The target was the chemotaxis phosphatase CheX from Granulicella.

Target sequence: MTLTDLATPENLEAQIAVATQAFAILAGMEVFPSPPNHAADDDQAAISARIQYMGESQGSLRIECSPSIAFTFTHLVMGVETPGAFNSDVGDAVGELINTIGGNLKGLLSCDTRIDTPEVFAKASEMEVMAPHMQLSCLHFDSAFGAFRLVLSTDFKKDVRGRRVREKKA

Starting nanobody, numbered sequentially along the chain: QVQLAESGGGLVQPGGSLRLSCSASGGTDYLYYYGWYRQAPGKQRELVASIFLLKKLITNYADSVKGRFTISRDNVEKRVYLEMNNLKPEDTAVYYCNALDPLNEYWGQGTQVTVSS

All the structures and binding outcomes below were computed, not measured.

The Y30I+Y33F variant was predicted to associate with the target more readily than the starting nanobody, and became the running best. In CDR1, Ile30 only grazed the target's Pro9, where Tyr30 had packed, while Phe33 kept Tyr33's contact with the target's Pro35. The binder's Tyr32 lost touch with the target's Leu139. Shedding a hydroxyl may have suited the nonpolar proline ring, but the contacts did not explain the gain.

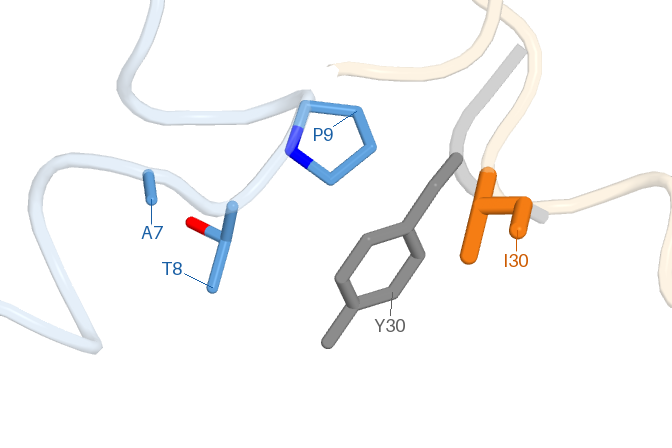
Y30I near the target's Ala7, Thr8 and Pro9, with the old side chain gray, the new one orange and target residues blue. Only one of the repeated predictions is pictured each time, with dashes for its possible hydrogen bonds; the text goes by what most predictions agree on, which may be fewer bonds.

With P102R+E105Y, the binder was predicted to grip the target far worse, and no reliable pose emerged. In CDR3, Pro102 had sat against the target's Pro9, Leu12 and Ser137 and made a backbone hydrogen bond with its Cys138, while Glu105 had hydrogen-bonded to its His38. A long, charged arginine seemed a poor fit for the proline's largely nonpolar site, though either mutation could have been responsible.

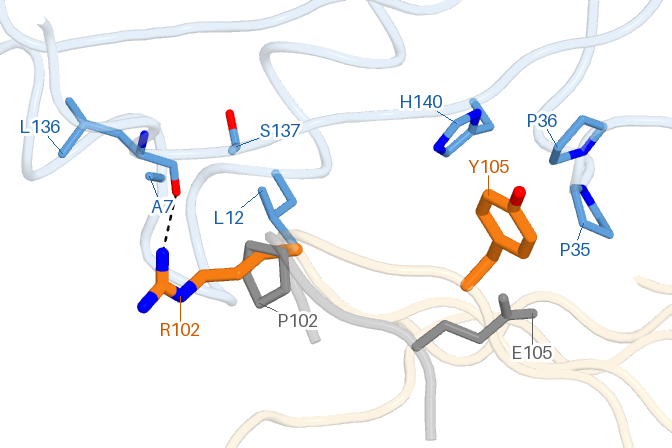
P102R+E105Y near the target's Leu12, Pro35, Pro36, Ser137 and His140.

There was reason to expect that F52L+P102R made binding much weaker. The model could not place this variant confidently either. Phe52 in CDR2 had covered the target's Pro33 and Ser34, and leucine offered less surface, but suspicion fell on Arg102, which both setbacks shared.

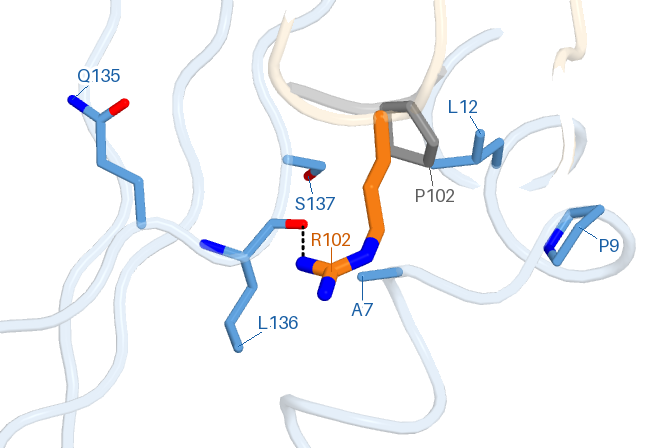
P102R near the target's Pro9, Leu12 and Ser137.

The I30Y+F52L variant was predicted to associate far less readily than the running best, with no dependable pose. Tyr30 had already packed on the target's Pro9 in the starting binder, so the loss might have reflected the smaller side chain at 52, or the combination.

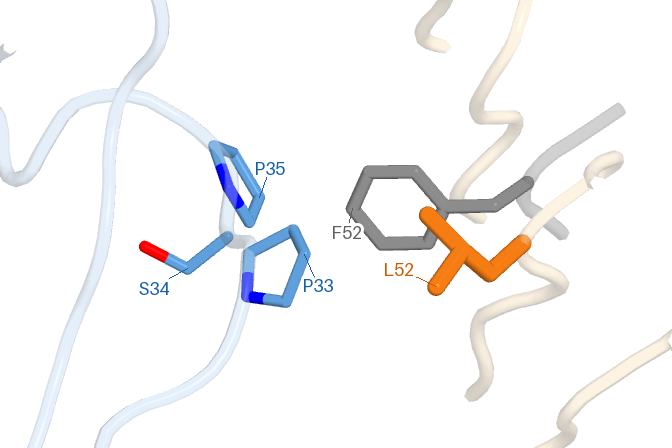
F52L beside the target's Pro33, Ser34 and Pro35.

With F52L+E105Y, the modelled grip improved, and this became the running best. The pose shifted. Tyr105 traded glutamate's hydrogen bond to the target's His38 for packing on its Pro35, Pro36 and His140, rings that suit an aromatic partner. Leu52 retained only the target's Pro33. The binder's Tyr32 gained the target's Ile16 and Leu139, and Phe33 reached its Pro33, while Leu100 lost its Pro36 and Pro102 its Ser137. Both mutations had appeared in much poorer variants, so their partners evidently mattered.

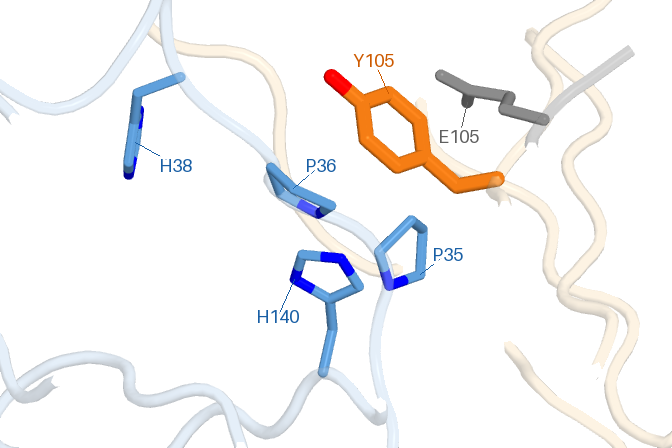
E105Y beside the target's Pro35, Pro36, His38 and His140.

L100F+P102D was expected to make binding much weaker, and gave no trustworthy pose. Leu100 in CDR3 had rested on the target's Ser34 and Pro35. Phenylalanine added bulk there, while aspartate brought a charge to the binder's contact with the target's Pro9 and Leu12, where shedding water would probably be costly.

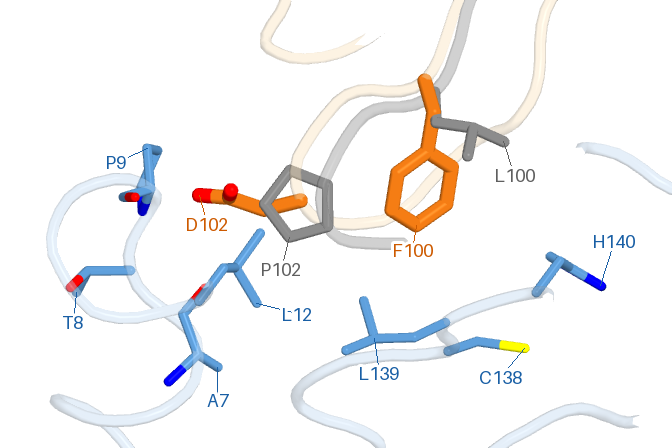
L100F+P102D laid onto the earlier design's pose, near the target's Pro9, Leu12, Cys138 and His140.

The F33Y+L52F variant was predicted to associate far less readily than the running best and could not be positioned with confidence. Phe33 had spanned the target's Pro33 to Pro35, with Leu52 also on its Pro33. Both mutations restored starting residues, so perhaps the larger pair no longer fitted alongside Tyr105 in the shifted pose.

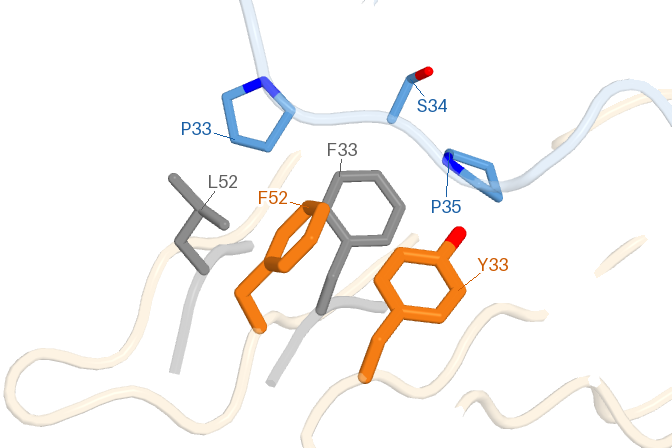
F33Y+L52F beside the target's Pro33, Ser34 and Pro35.

With I30F+F33Y, the predicted grip was about the same, and the running best stayed. Phe30 packed on the target's Pro9 as isoleucine had, and Tyr33 kept the target's Pro33 and Pro35 while losing Ser34. Tyrosine was therefore tolerable at 33, which pointed to Phe52 or the pairing in the previous variant.

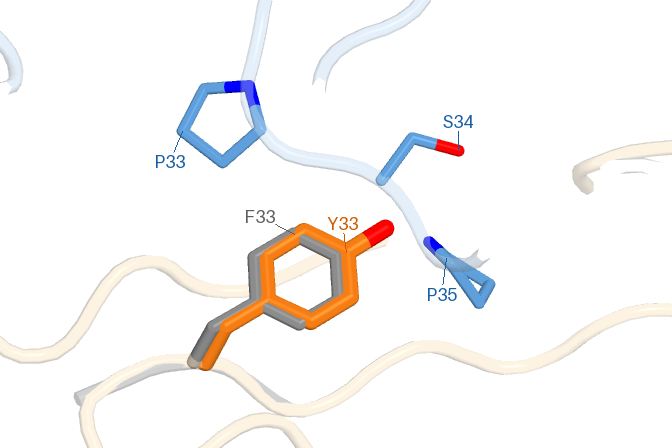
F33Y beside the target's Pro33, Ser34 and Pro35.

There was reason to expect much weaker binding from L52M+P102W, which had no credible pose. Methionine was a modest change from the leucine touching the target's Pro33. Tryptophan was the likelier problem, replacing a compact ring right where the binder's backbone met the target's Cys138.

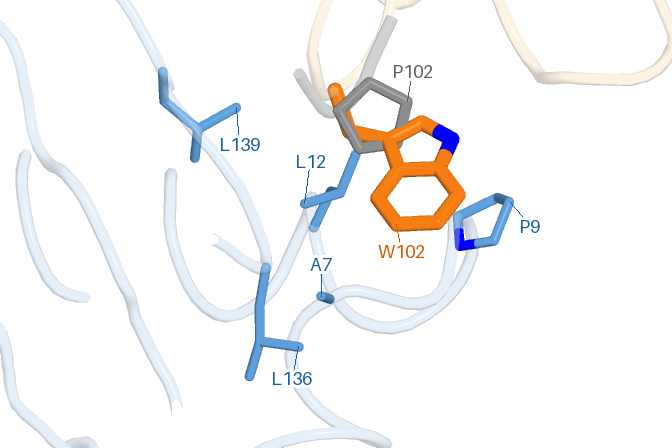
P102W near the target's Pro9, Leu12, Leu136 and Leu139.

The L100M+P102F variant was predicted to associate less readily than the running best. Met100 added the target's Pro33 to leucine's contacts with Ser34 and Pro35. Phe102 preserved the backbone bond to the target's Cys138 and the packing on its Leu12, but lost its Pro9. The bond thus did not require proline, whose advantage may have been its fit and its stiffening of the loop.

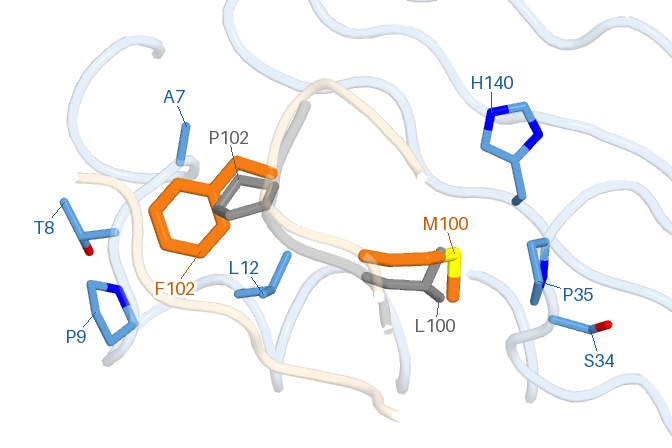
L100M+P102F near the target's Pro9, Leu12, Ser34 and Pro35.

With N98L+Y105R, the computed grip was far worse and the pose uncertain. Asn98 in CDR3 had touched the target's Pro35, and Tyr105 its Pro35, Pro36 and His140. Removing a small polar group and replacing an aromatic ring with a charge altered this patch from two sides, so the causes could not be separated.

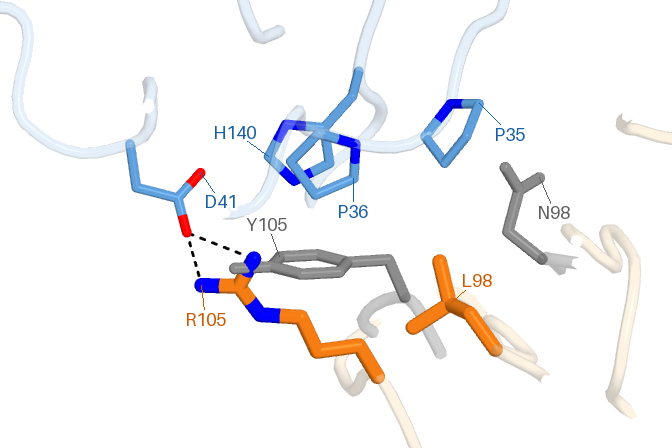
N98L+Y105R near the target's Pro35, Pro36, Asp41 and His140.

Y32A+P102L was expected to weaken binding greatly, and no convincing pose was found. Tyr32 in CDR1 had covered the target's Leu12, Ile16 and Leu139, a hydrophobic patch that alanine could hardly fill. Leu102 stayed nonpolar but gave up proline's rigidity, so both binder contacts with the target's Leu12 were changed at once.

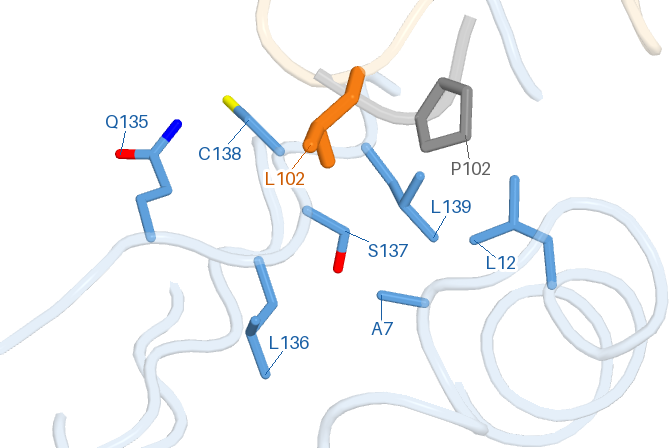
P102L laid onto the earlier design's pose, near the target's Leu12, Ser137 and Cys138.

The N98W+Y105N variant was predicted to associate far less readily than the running best, again without a reliable pose. Tryptophan may have crowded the target's Pro35, where Asn98 had fitted, while Asn105 lacked the ring that had lain against the target's Pro36 and His140.

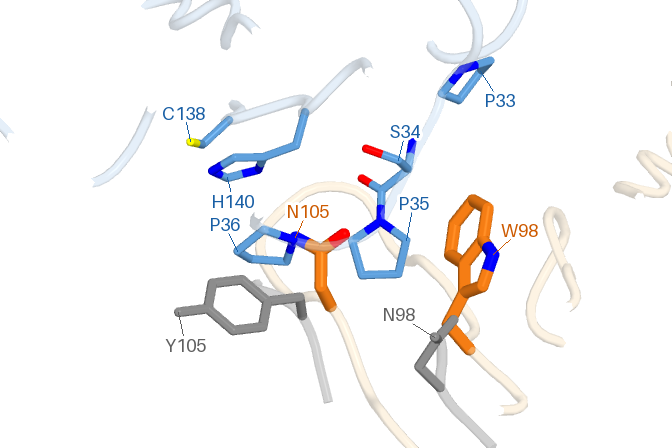
N98W+Y105N near the target's Pro35, Pro36 and His140.

With F33M+L57V, the binder was predicted to grip better, making this the running best. Met33 covered the same target residues as phenylalanine, Pro33 to Pro35, and position 57 in CDR2 made no lasting contact before or after. The contacts changed elsewhere: the binder's Leu47 and Ser50 met the target's Pro35, and framework Tyr37 switched its hydrogen bond from the target's Ser34 to the backbone of its Pro36. Tyr32 lost the target's Ile16 and Leu139. Flexible methionine may have let the target loop settle against the framework, though an indirect effect of Val57 remained possible.

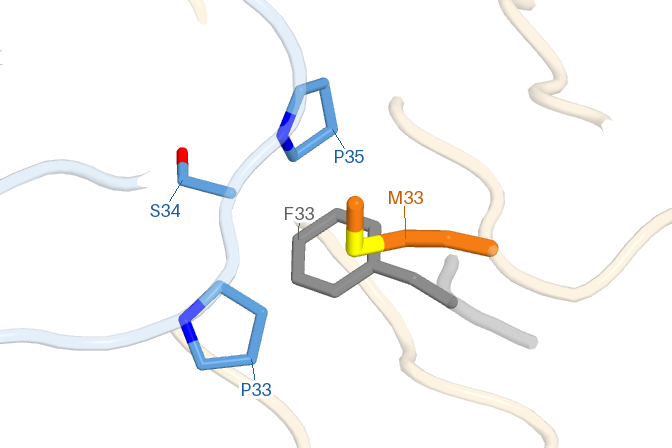
F33M beside the target's Pro33, Ser34 and Pro35.

I30D+K55R was expected to leave binding neither stronger nor weaker, and was not carried forward. Asp30 only brushed the target's Pro9, where isoleucine had packed. In CDR2, Arg55 kept lysine's positive charge and its packing on the target's Glu13, and added a backbone hydrogen bond to it. Either both changes were minor or they cancelled.

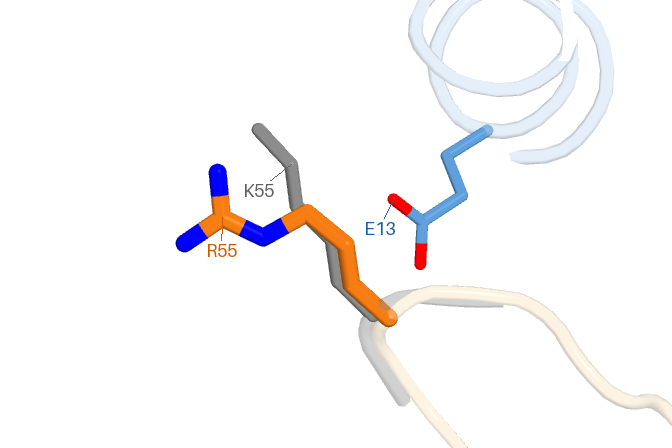
K55R beside the target's Glu13.

The I30V+L52Y variant was predicted to associate less readily than the running best. Val30 still packed on the target's Pro9. Tyr52 kept the target's Pro33 and reached its Ile16, but the binder's Lys56 lost its backbone hydrogen bond to the target's Glu13. The larger ring may have nudged CDR2 out of place.

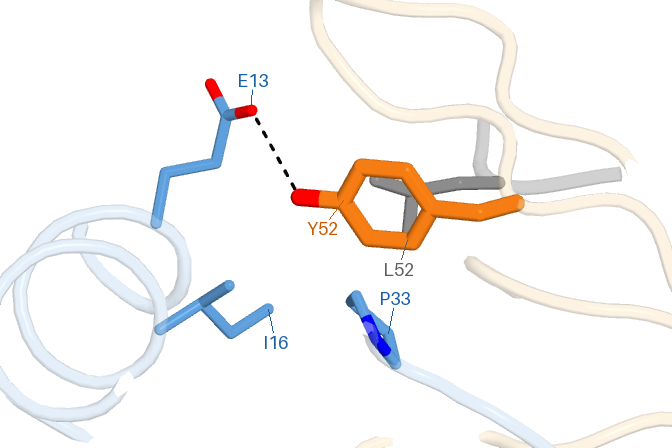
L52Y near the target's Glu13, Ile16 and Pro33.

With Y32K+S50D, the modelled grip was far worse, and the binder found no well-defined position. Tyr32 had packed on the target's Leu12, and Ser50 in CDR2 on its Pro35. Both mutations introduced charges at contacts with nonpolar side chains, a plausible reason for the loss.

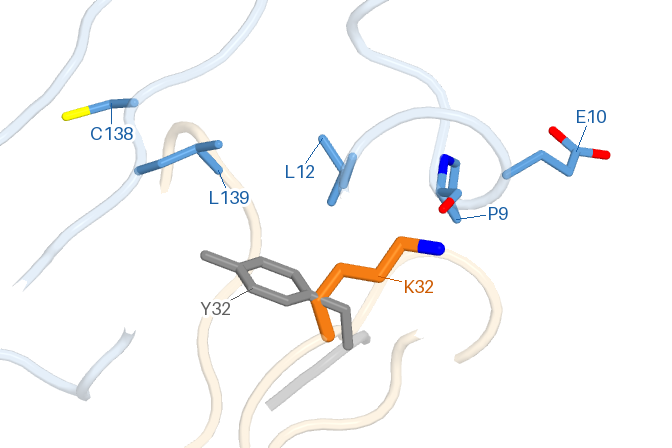
Y32K laid onto the earlier design's pose, near the target's Pro9, Glu10, Leu12 and Leu139.

There was reason to expect that L100Y+Y105N left binding about the same, so the running best stood. By then Tyr105 only skimmed the target's Pro36, and Asn105 made no persistent contact. Tyr100 extended leucine's contact with the target's Pro35 to its Pro36 and His140, apparently taking over the surface Tyr105 had once covered. Asn105 was tolerable here, which cast some suspicion on Trp98 in the earlier pairing.

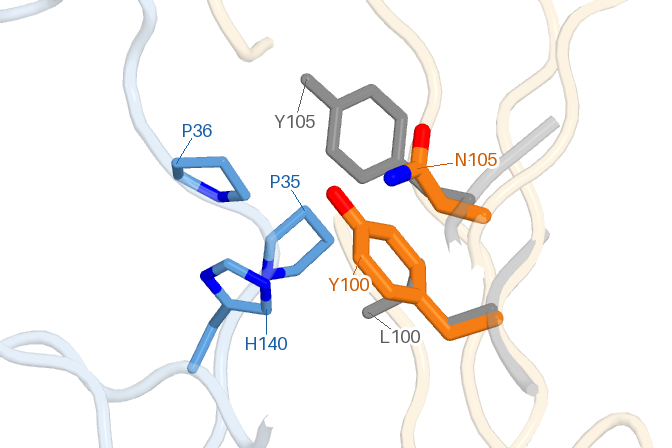
L100Y+Y105N beside the target's Pro35, Pro36 and His140.

The best design overall was the F33M+L57V variant, carrying Y30I+Y33M+F52L+L57V+E105Y relative to the start. It was predicted to bind far better than the starting nanobody, with a confidently modelled interface.

Final sequence: QVQLAESGGGLVQPGGSLRLSCSASGGTDILYMYGWYRQAPGKQRELVASILLLKKVITNYADSVKGRFTISRDNVEKRVYLEMNNLKPEDTAVYYCNALDPLNYYWGQGTQVTVSS

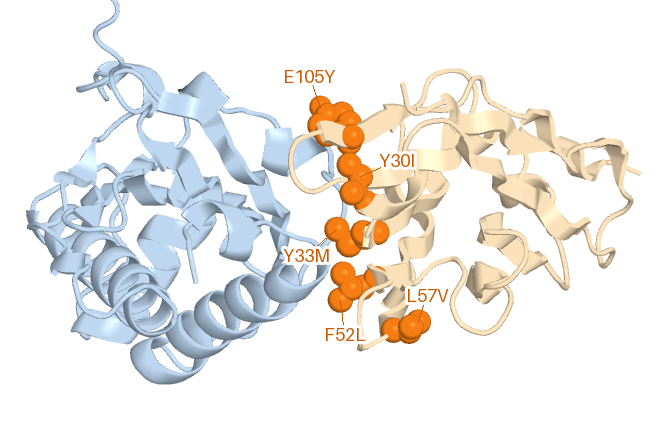
The whole final complex, with the target pale blue, the binder pale orange and side chains differing from the start as orange spheres.

The predictions favored mostly uncharged packing around the target's Pro33 to Pro36 loop. The binder's Met33, Tyr37, Leu47, Ser50 and Leu100 surrounded the target's Pro35, with Tyr37 also bonding to the backbone of its Pro36. Binder position 33 did best with flexible methionine, and 52 with leucine once Tyr105 was present. A tyrosine at 105 or 100 could cover the target's Pro36 and His140, although Tyr105 contributed little contact in the final pose.

On the target's strand, the predictions favored compact, rigid Pro102 with its backbone bond to the target's Cys138, and Leu103 lying along the target's Gln135 to Ser137. On the helix, they favored aromatic Tyr32 against the target's Leu12, with the binder's Leu54, Lys55 and Lys56 around the target's Glu13. Binder position 30 accepted varied side chains, and 55 took either lysine or arginine.

The changes to avoid were replacing the binder's Pro102, Tyr32 or Asn98, returning an aromatic ring to 52, and putting a charge at 50. Every variant that did so had weaker predicted binding, although each carried a second mutation that may have shared the blame.